Engineer: The target is a response regulator receiver protein from Sphingomonadaceae.

Target sequence: MLGEHMPGVRQTPSNRSSDELVGRLLYVEDNAQIAEITCMMMEDMGLEITQAASAEEALLIAGDGELQFDMVLTDVVMPGLSGVQLARRLNRRWPDLPIVLVSGFSDELAAGYGAQYELLRKPFTRGALLGTLQRHLDGEFYQTV

Starting minibinder: RRRRRRERFERLEAYMEEYFREYPEDQEELRREYPGNFDRSEFLLLFLTFVDELERRRRRRRR

Predicted complex (target, then binder):
């Protein structure tokens, strides 16, 4: 039809579709059923996912060496160390590592950390998840939100 | 690999269906709050997240 065409240079999609990402993500979620589905969604977006069931496991996986992840997605409320405590420990080692906190409706602790960390509310849709991940993995404003 | 993913998905869907049979008002609430077009994995994720929040509330109330 009479599309505006892309007479110009770009239609950003030439790099990838809005549903495709590239990156290595550390995902921390203690609910195995939620983790399974969320991992599937993120893998379908093109990400390489490493899963941890606790903040303690995530710290062991991240280790002391070179950073192996491009970002972290972690629940706030978990048995043991919280996601906020995990995020602070990871950012002491890797200050520029993007970390997104996943919070529920009643996670009042997370409400105070929105200035330090981006929050992704539960329950979330694929679109909300994708938008959040895009902001940290691509850096292009034209693709976020 | 294909079989394991399919079996896990079907198990979670069966759990969701049984849950909504027991608590049909929760299904209505989810549909009302999220009326869009969801693929299977999106809706399953919404359901599991919803149930996880409810389970945490129940533990606090000490049924």
């Amino acid at each position: 039809m009479l599309g505006e065409h892309m007479p110009g240079v770009r239609q950003t999609p030439s790099n990838r579709s809005s549903d495709e990402l590239v990156g290595r993500l550390l995902y921390v979620e203690d609910n195995a059923q939620i983790a399974e589905i969320t991992c599937m969604m993120m893998e379908d977006m093109g990400l390489e996912i490493t899963q941890a069931a606790s903040a303690e496991e995530a710290l062991l996986i991240a280790g002391d060496g070179e950073l192996q992840f491009d970002m972290v997605l972690t629940d706030v409320v978990m048995p043991g160390l919280s996601g906020v405590q995990l995020a602070r420990r990871l950012n002491r080692r890797w200050p520029d590592l993007p970390i997104v906190l996943v919070s529920g409706f009643s996670d009042e602790l997370a409400a105070g950390y929105g200035a330090q960390y981006e929050l992704l509310r539960k329950p979330f849709t694929r679109g909300a998840l994708l938008g959040t991940l895009q902001r940290h993995l691509d850096g292009e404003f034209y693709q976020t939100v | 690999r294909r079989r394991r993913r399919r079996e896990r998905f079907e198990r979670l869907e069966a759990y969701m269906e049984e849950y909504f049979r027991e608590y049909p008002e929760d299904q209505e609430e989810l549909r009302r709050e999220y009326p869009g077009n969801f693929d299977r994995s999106e809706f399953l994720l919404l359901f599991l997240t919803f149930v996880d929040e409810l389970e945490r509330r129940r533990r606090r109330r000490r049924r």

Analyst: All structures and binding effects here are computed, not measured.

Engineer: Is L12F+T49V+E53L predicted to improve on the starting binder?

Analyst: No, it is a step backward. In the binder's first helix, Phe12 keeps leucine's contacts with target Gln33 and Ile37 and adds Glu36. In its third helix, Val49 adds target Ile34, while Leu53, like the glutamate before it, only grazes target Phe105. These contacts don't explain the loss.

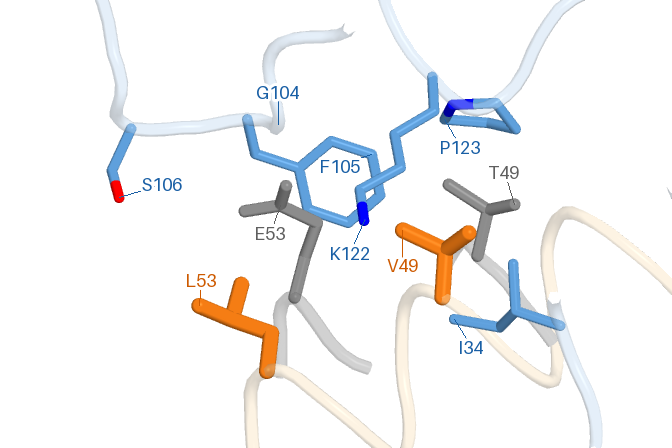
T49V and E53L near target Ile34, Phe105 and Pro123, with old side chains gray, new ones orange and target residues blue. Only one of the repeated predictions is pictured each time, with dashes for its possible hydrogen bonds; the text goes by what most predictions agree on, which may be fewer bonds.

Engineer: If L46A goes into the starting binder, is the complex more or less stable?

Analyst: More stable, by prediction, so L46A is kept. Binder Ala46 rests against target Pro123 as leucine did, while binder Leu45 now reaches Pro123 too, and binder Phe38 meets target Thr125. The smaller side chain may let its neighbours settle closer.

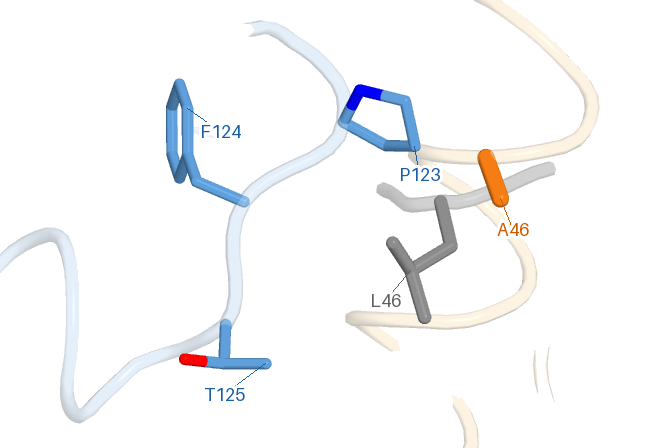
L46A beside target Pro123, Phe124 and Thr125.

Engineer: Any binding benefit from adding D39N+E42K+L48F?

Analyst: None; the set is a predicted liability. In the binder's loop, Asn39 loses aspartate's salt bridge to target Arg126, and binder Lys42 loses glutamate's hydrogen bond to that arginine's backbone. Binder Phe48 adds target Ile37. Removing two acids near an arginine plausibly hurts, though no change is isolated.

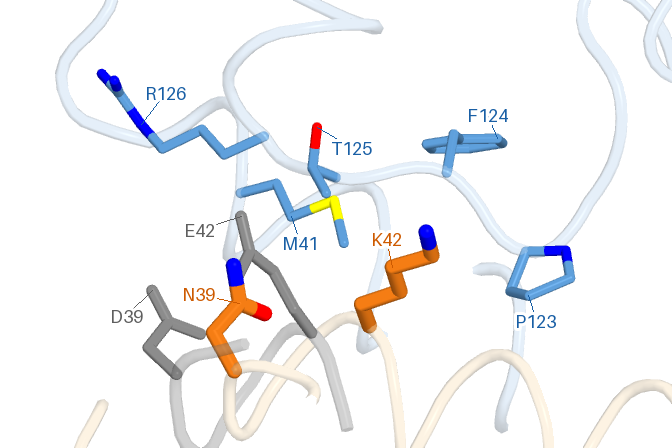
E42K and D39N near target Phe124, Thr125 and Arg126.

Engineer: How does L44N affect the thermodynamic favourability of binding?

Analyst: It goes down sharply in the prediction. Binder Leu44 lies against target Ile37, which asparagine hardly reaches. Binder Leu12 also loses target Gln33 and Ile37, and binder Asp39 loses its salt bridge. A polar amide probably suits this hydrophobic patch poorly.

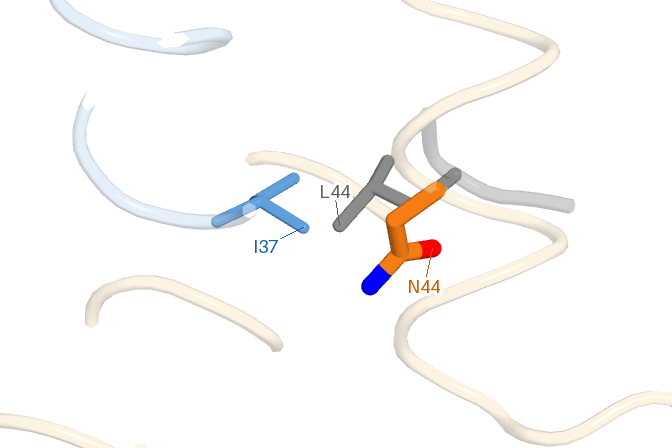
L44N beside target Ile37.

Engineer: Would T49V alone make a stronger or weaker candidate than the best design so far?

Analyst: Stronger, the prediction suggests, and it joins L46A. Binder Val49 keeps threonine's contacts with target Lys122 and Pro123 and adds Ile34. Valine has a methyl where threonine has a hydroxyl, which likely suits that nonpolar neighbour. The first step's other changes may have masked this benefit, though L46A was absent then.

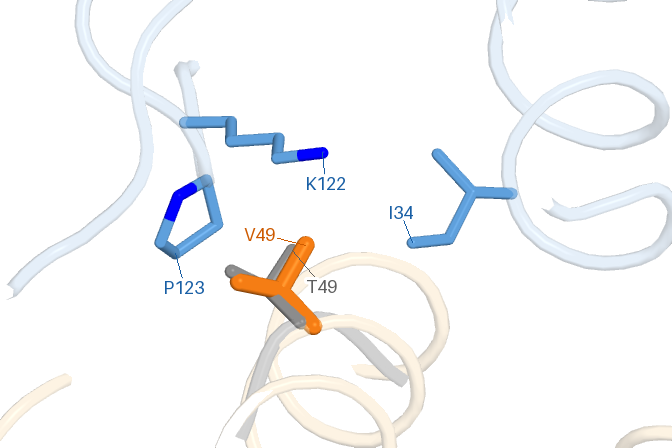
T49V among target Ile34, Lys122 and Pro123.

Engineer: Could R8H+S41D+R56T tighten the binder's hold on the target?

Analyst: No, it is expected to reduce binding. Binder Asp41 gains a salt bridge to target Arg126, but binder His8 trades arginine's salt bridge with target Glu36 for a hydrogen bond. Binder Thr56 gives up arginine's bridges to target Asp30 and Asp75 and its hydrogen bond to the Val77 backbone. The losses probably outweigh the gain.

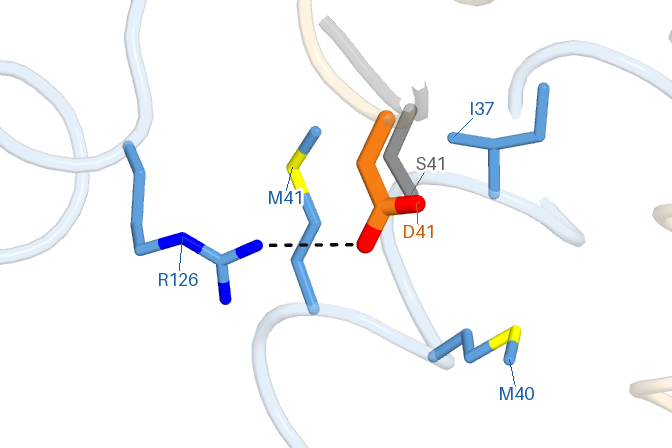
S41D near target Ile37, Met40, Met41 and Arg126.

Engineer: Is R5Y+L44P+E53N predicted to improve on the best design so far?

Analyst: No, it is a large step backward. Binder Tyr5 touches target Met40 and Met41 but lacks arginine's salt bridge to Glu43. Binder Pro44 loses target Ile37, and binder Asn53 loses a hydrogen bond to target Ser106. Proline tends to disrupt helices, making it a suspect, though the three effects can't be separated.

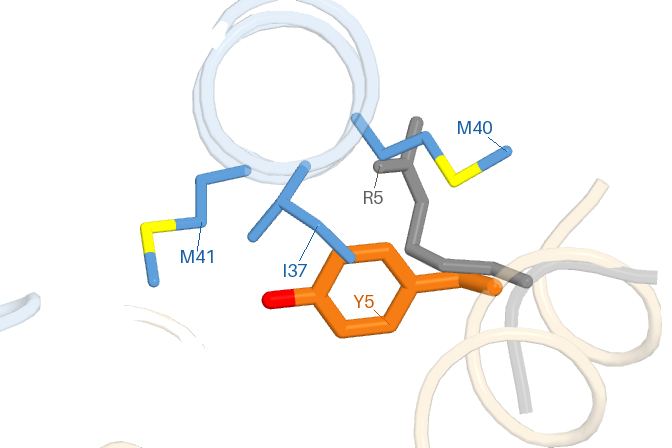
R5Y near target Ile37, Met40 and Met41, with the old binder laid onto the new pose.

Engineer: With S41E+L48M+D52N, would the complex be more or less stable?

Analyst: Less stable, as modelled. Binder Glu41 pairs with target Arg126 but sits near target Asp44, which may repel it. Binder Met48 exchanges leucine's contact with target Ile34 for Ile37. Binder Asn52 keeps aspartate's hydrogen bond to target Asn31 but also leaves Ile34, so reduced cover there could contribute.

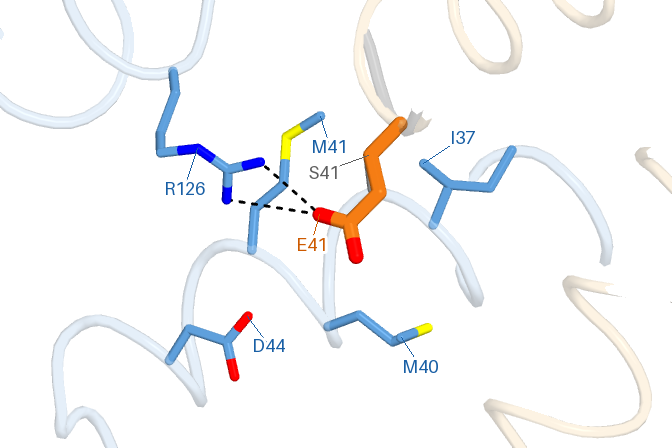
S41E near target Met41, Asp44 and Arg126.

Engineer: Any binding benefit from L12S+Y34F+A46D?

Analyst: None; it is a large predicted liability. Binder Leu12 covers target Gln33, Glu36 and Ile37, whereas serine merely brushes Gln33. Binder Phe34 and Asp46 both retain target Pro123, but binder Leu45 loses it. Lost hydrophobic contact and a charge placed against proline are both plausible causes.

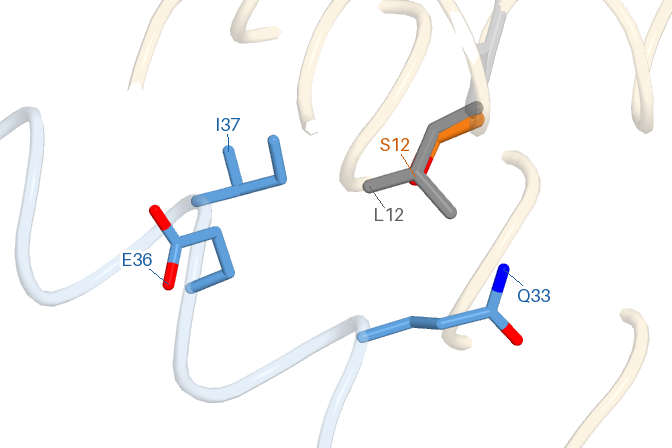
L12S beside target Gln33, Glu36 and Ile37.

Engineer: What does A14E do to the favourability of binding?

Analyst: It is essentially unaffected in the prediction, and the change isn't kept. Neither alanine nor glutamate makes lasting contact with the target from this spot in the binder's first helix.

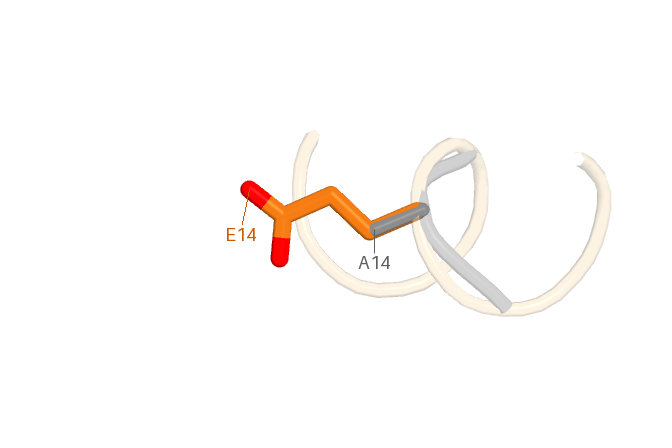
A14E, with no target residue close enough to be drawn.

Engineer: Would the L45N variant be a stronger or weaker candidate?

Analyst: Far weaker, by prediction. Binder Leu45 nestles against target Met41, Pro123 and Phe124. Asparagine replaces that packing with a hydrogen bond to the Phe124 backbone, and binder Arg56 loses its bond to target Val77. The new polar bond apparently can't repay the lost hydrophobic contact.

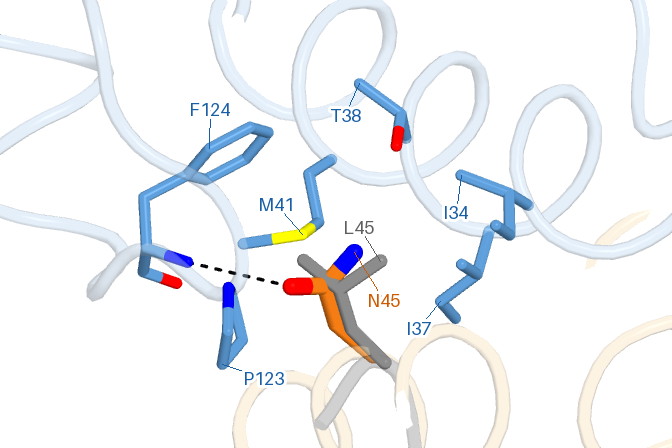
L45N among target Ile37, Met41, Pro123 and Phe124.

Engineer: Could E53S boost binding?

Analyst: No, predicted binding stays about level, so binder Glu53 remains. Serine loses its hydrogen bond to target Ser106, which suggests that bond contributes little.

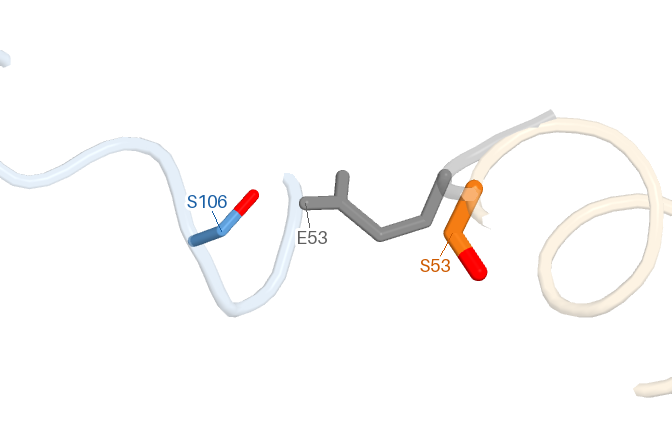
E53S beside target Ser106.

Engineer: Is L48M+E53D+R56Q a predicted improvement on the best design so far?

Analyst: No, a step backward. Binder Met48 again swaps target Ile34 for Ile37, and binder Asp53 touches target Phe105 instead of bonding to Ser106. Binder Gln56 loses arginine's links to target Asp30, Asp75 and Val77. Since the Ser106 bond seems dispensable, the changes at 48 and 56 are likelier causes.

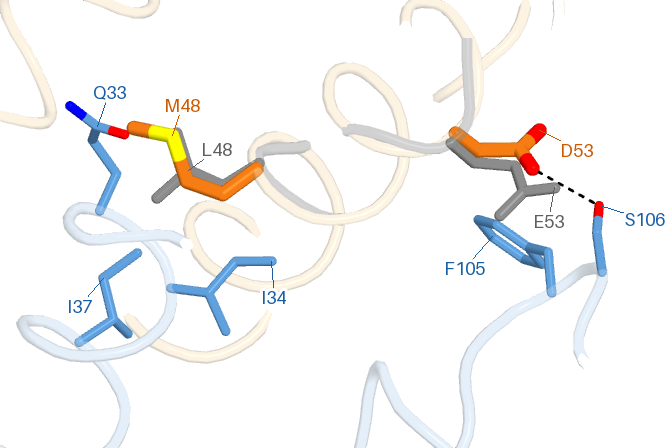
L48M and E53D near target Ile34, Ile37, Phe105 and Ser106.

Engineer: If S41F goes in, is the complex more or less stable?

Analyst: About equally stable, as computed, so it isn't kept. Binder Ser41 only skims the target, while phenylalanine presses against target Met40, Met41 and Arg126. The contacts don't explain why that brings no gain.

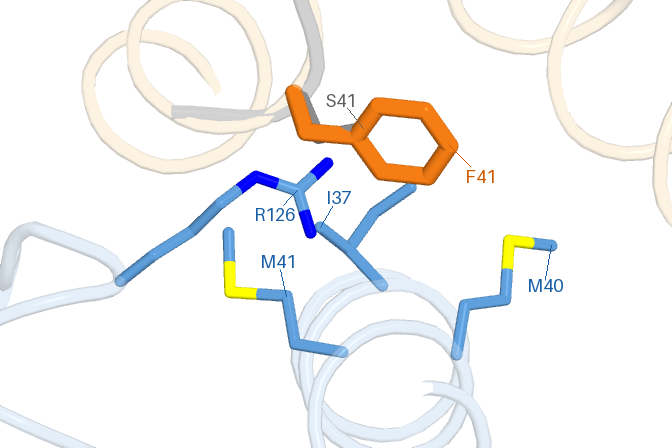
S41F near target Met40, Met41 and Arg126.

Engineer: Any binding benefit from R5E+L44F+L45V?

Analyst: None; it is a severe predicted liability. No reliable bound arrangement emerges, so the new contacts are unknown. Binder Glu5 reverses a charge that paired with target Glu43, binder Phe44 adds bulk where leucine met target Ile37, and binder Val45 shortens a well-packed side chain. Any of these could hurt.

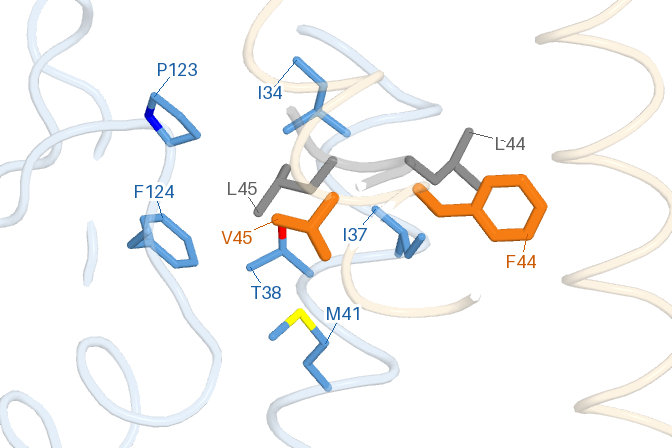
L45V and L44F with target Ile37, Met41, Pro123 and Phe124.

Engineer: How is the favourability of binding affected by R2P+S41M+L44V?

Analyst: It goes up in the prediction, and all three are kept. Unlike serine, binder Met41 fits against target Ile37, Met40, Met41 and Arg126. Binder Val44 retains target Ile37, and binder position 2 has no lasting contact before or after. Binder Arg5 and Arg8 gain contacts with target Met40, as does binder Phe38 with target Pro123. Flexible methionine beside a smaller valine may fit better than rigid phenylalanine beside leucine, but no change can be credited alone.

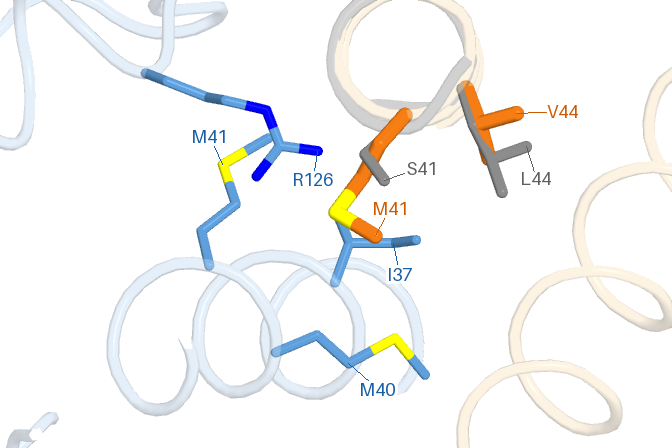
S41M and L44V near target Ile37, Met40, Met41 and Arg126.

Engineer: Which design is best overall?

Analyst: The one carrying R2P+S41M+L44V+L46A+T49V. It is predicted to bind far better than the start, with a confidently modelled interface.

Final sequence: RPRRRRERFERLEAYMEEYFREYPEDQEELRREYPGNFDRMEFVLAFLVFVDELERRRRRRRR

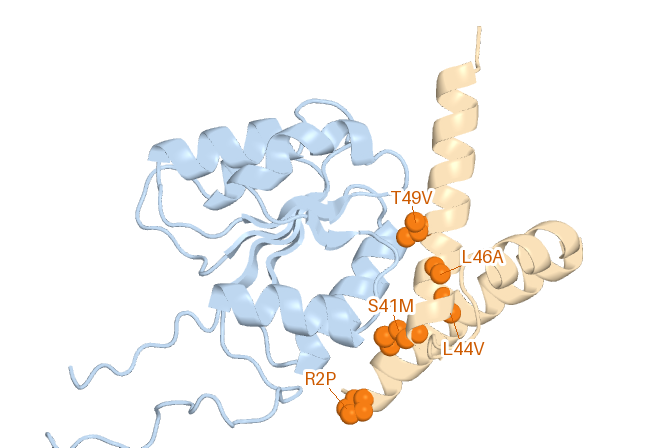
The final complex, with the target pale blue, the binder pale orange and side chains that differ from the start as orange spheres.

Engineer: What does this target want from a binder?

Analyst: The predictions favor a nonpolar face over target Ile34, Ile37, Met40, Met41, Pro123 and Phe124. On the binder, single changes support leucine at 45, a hydrophobic residue at 44, small alanine at 46 and valine at 49. Support for binder Met41, Leu12 and Leu48 comes only from combined changes.

Around that face, they favor keeping complementary charges, again judging from combined changes: binder Arg5 with target Glu43 and Asp44, binder Arg8 with target Glu36, binder Asp39 with target Arg126, and binder Arg56 with target Asp30. Binder positions 14 and 53 each tolerate a substitution.

They argue most clearly against asparagine at binder 44 or 45, and less directly against proline or phenylalanine at 44 and acids at 41 or 46. An added contact does not by itself mean better predicted binding.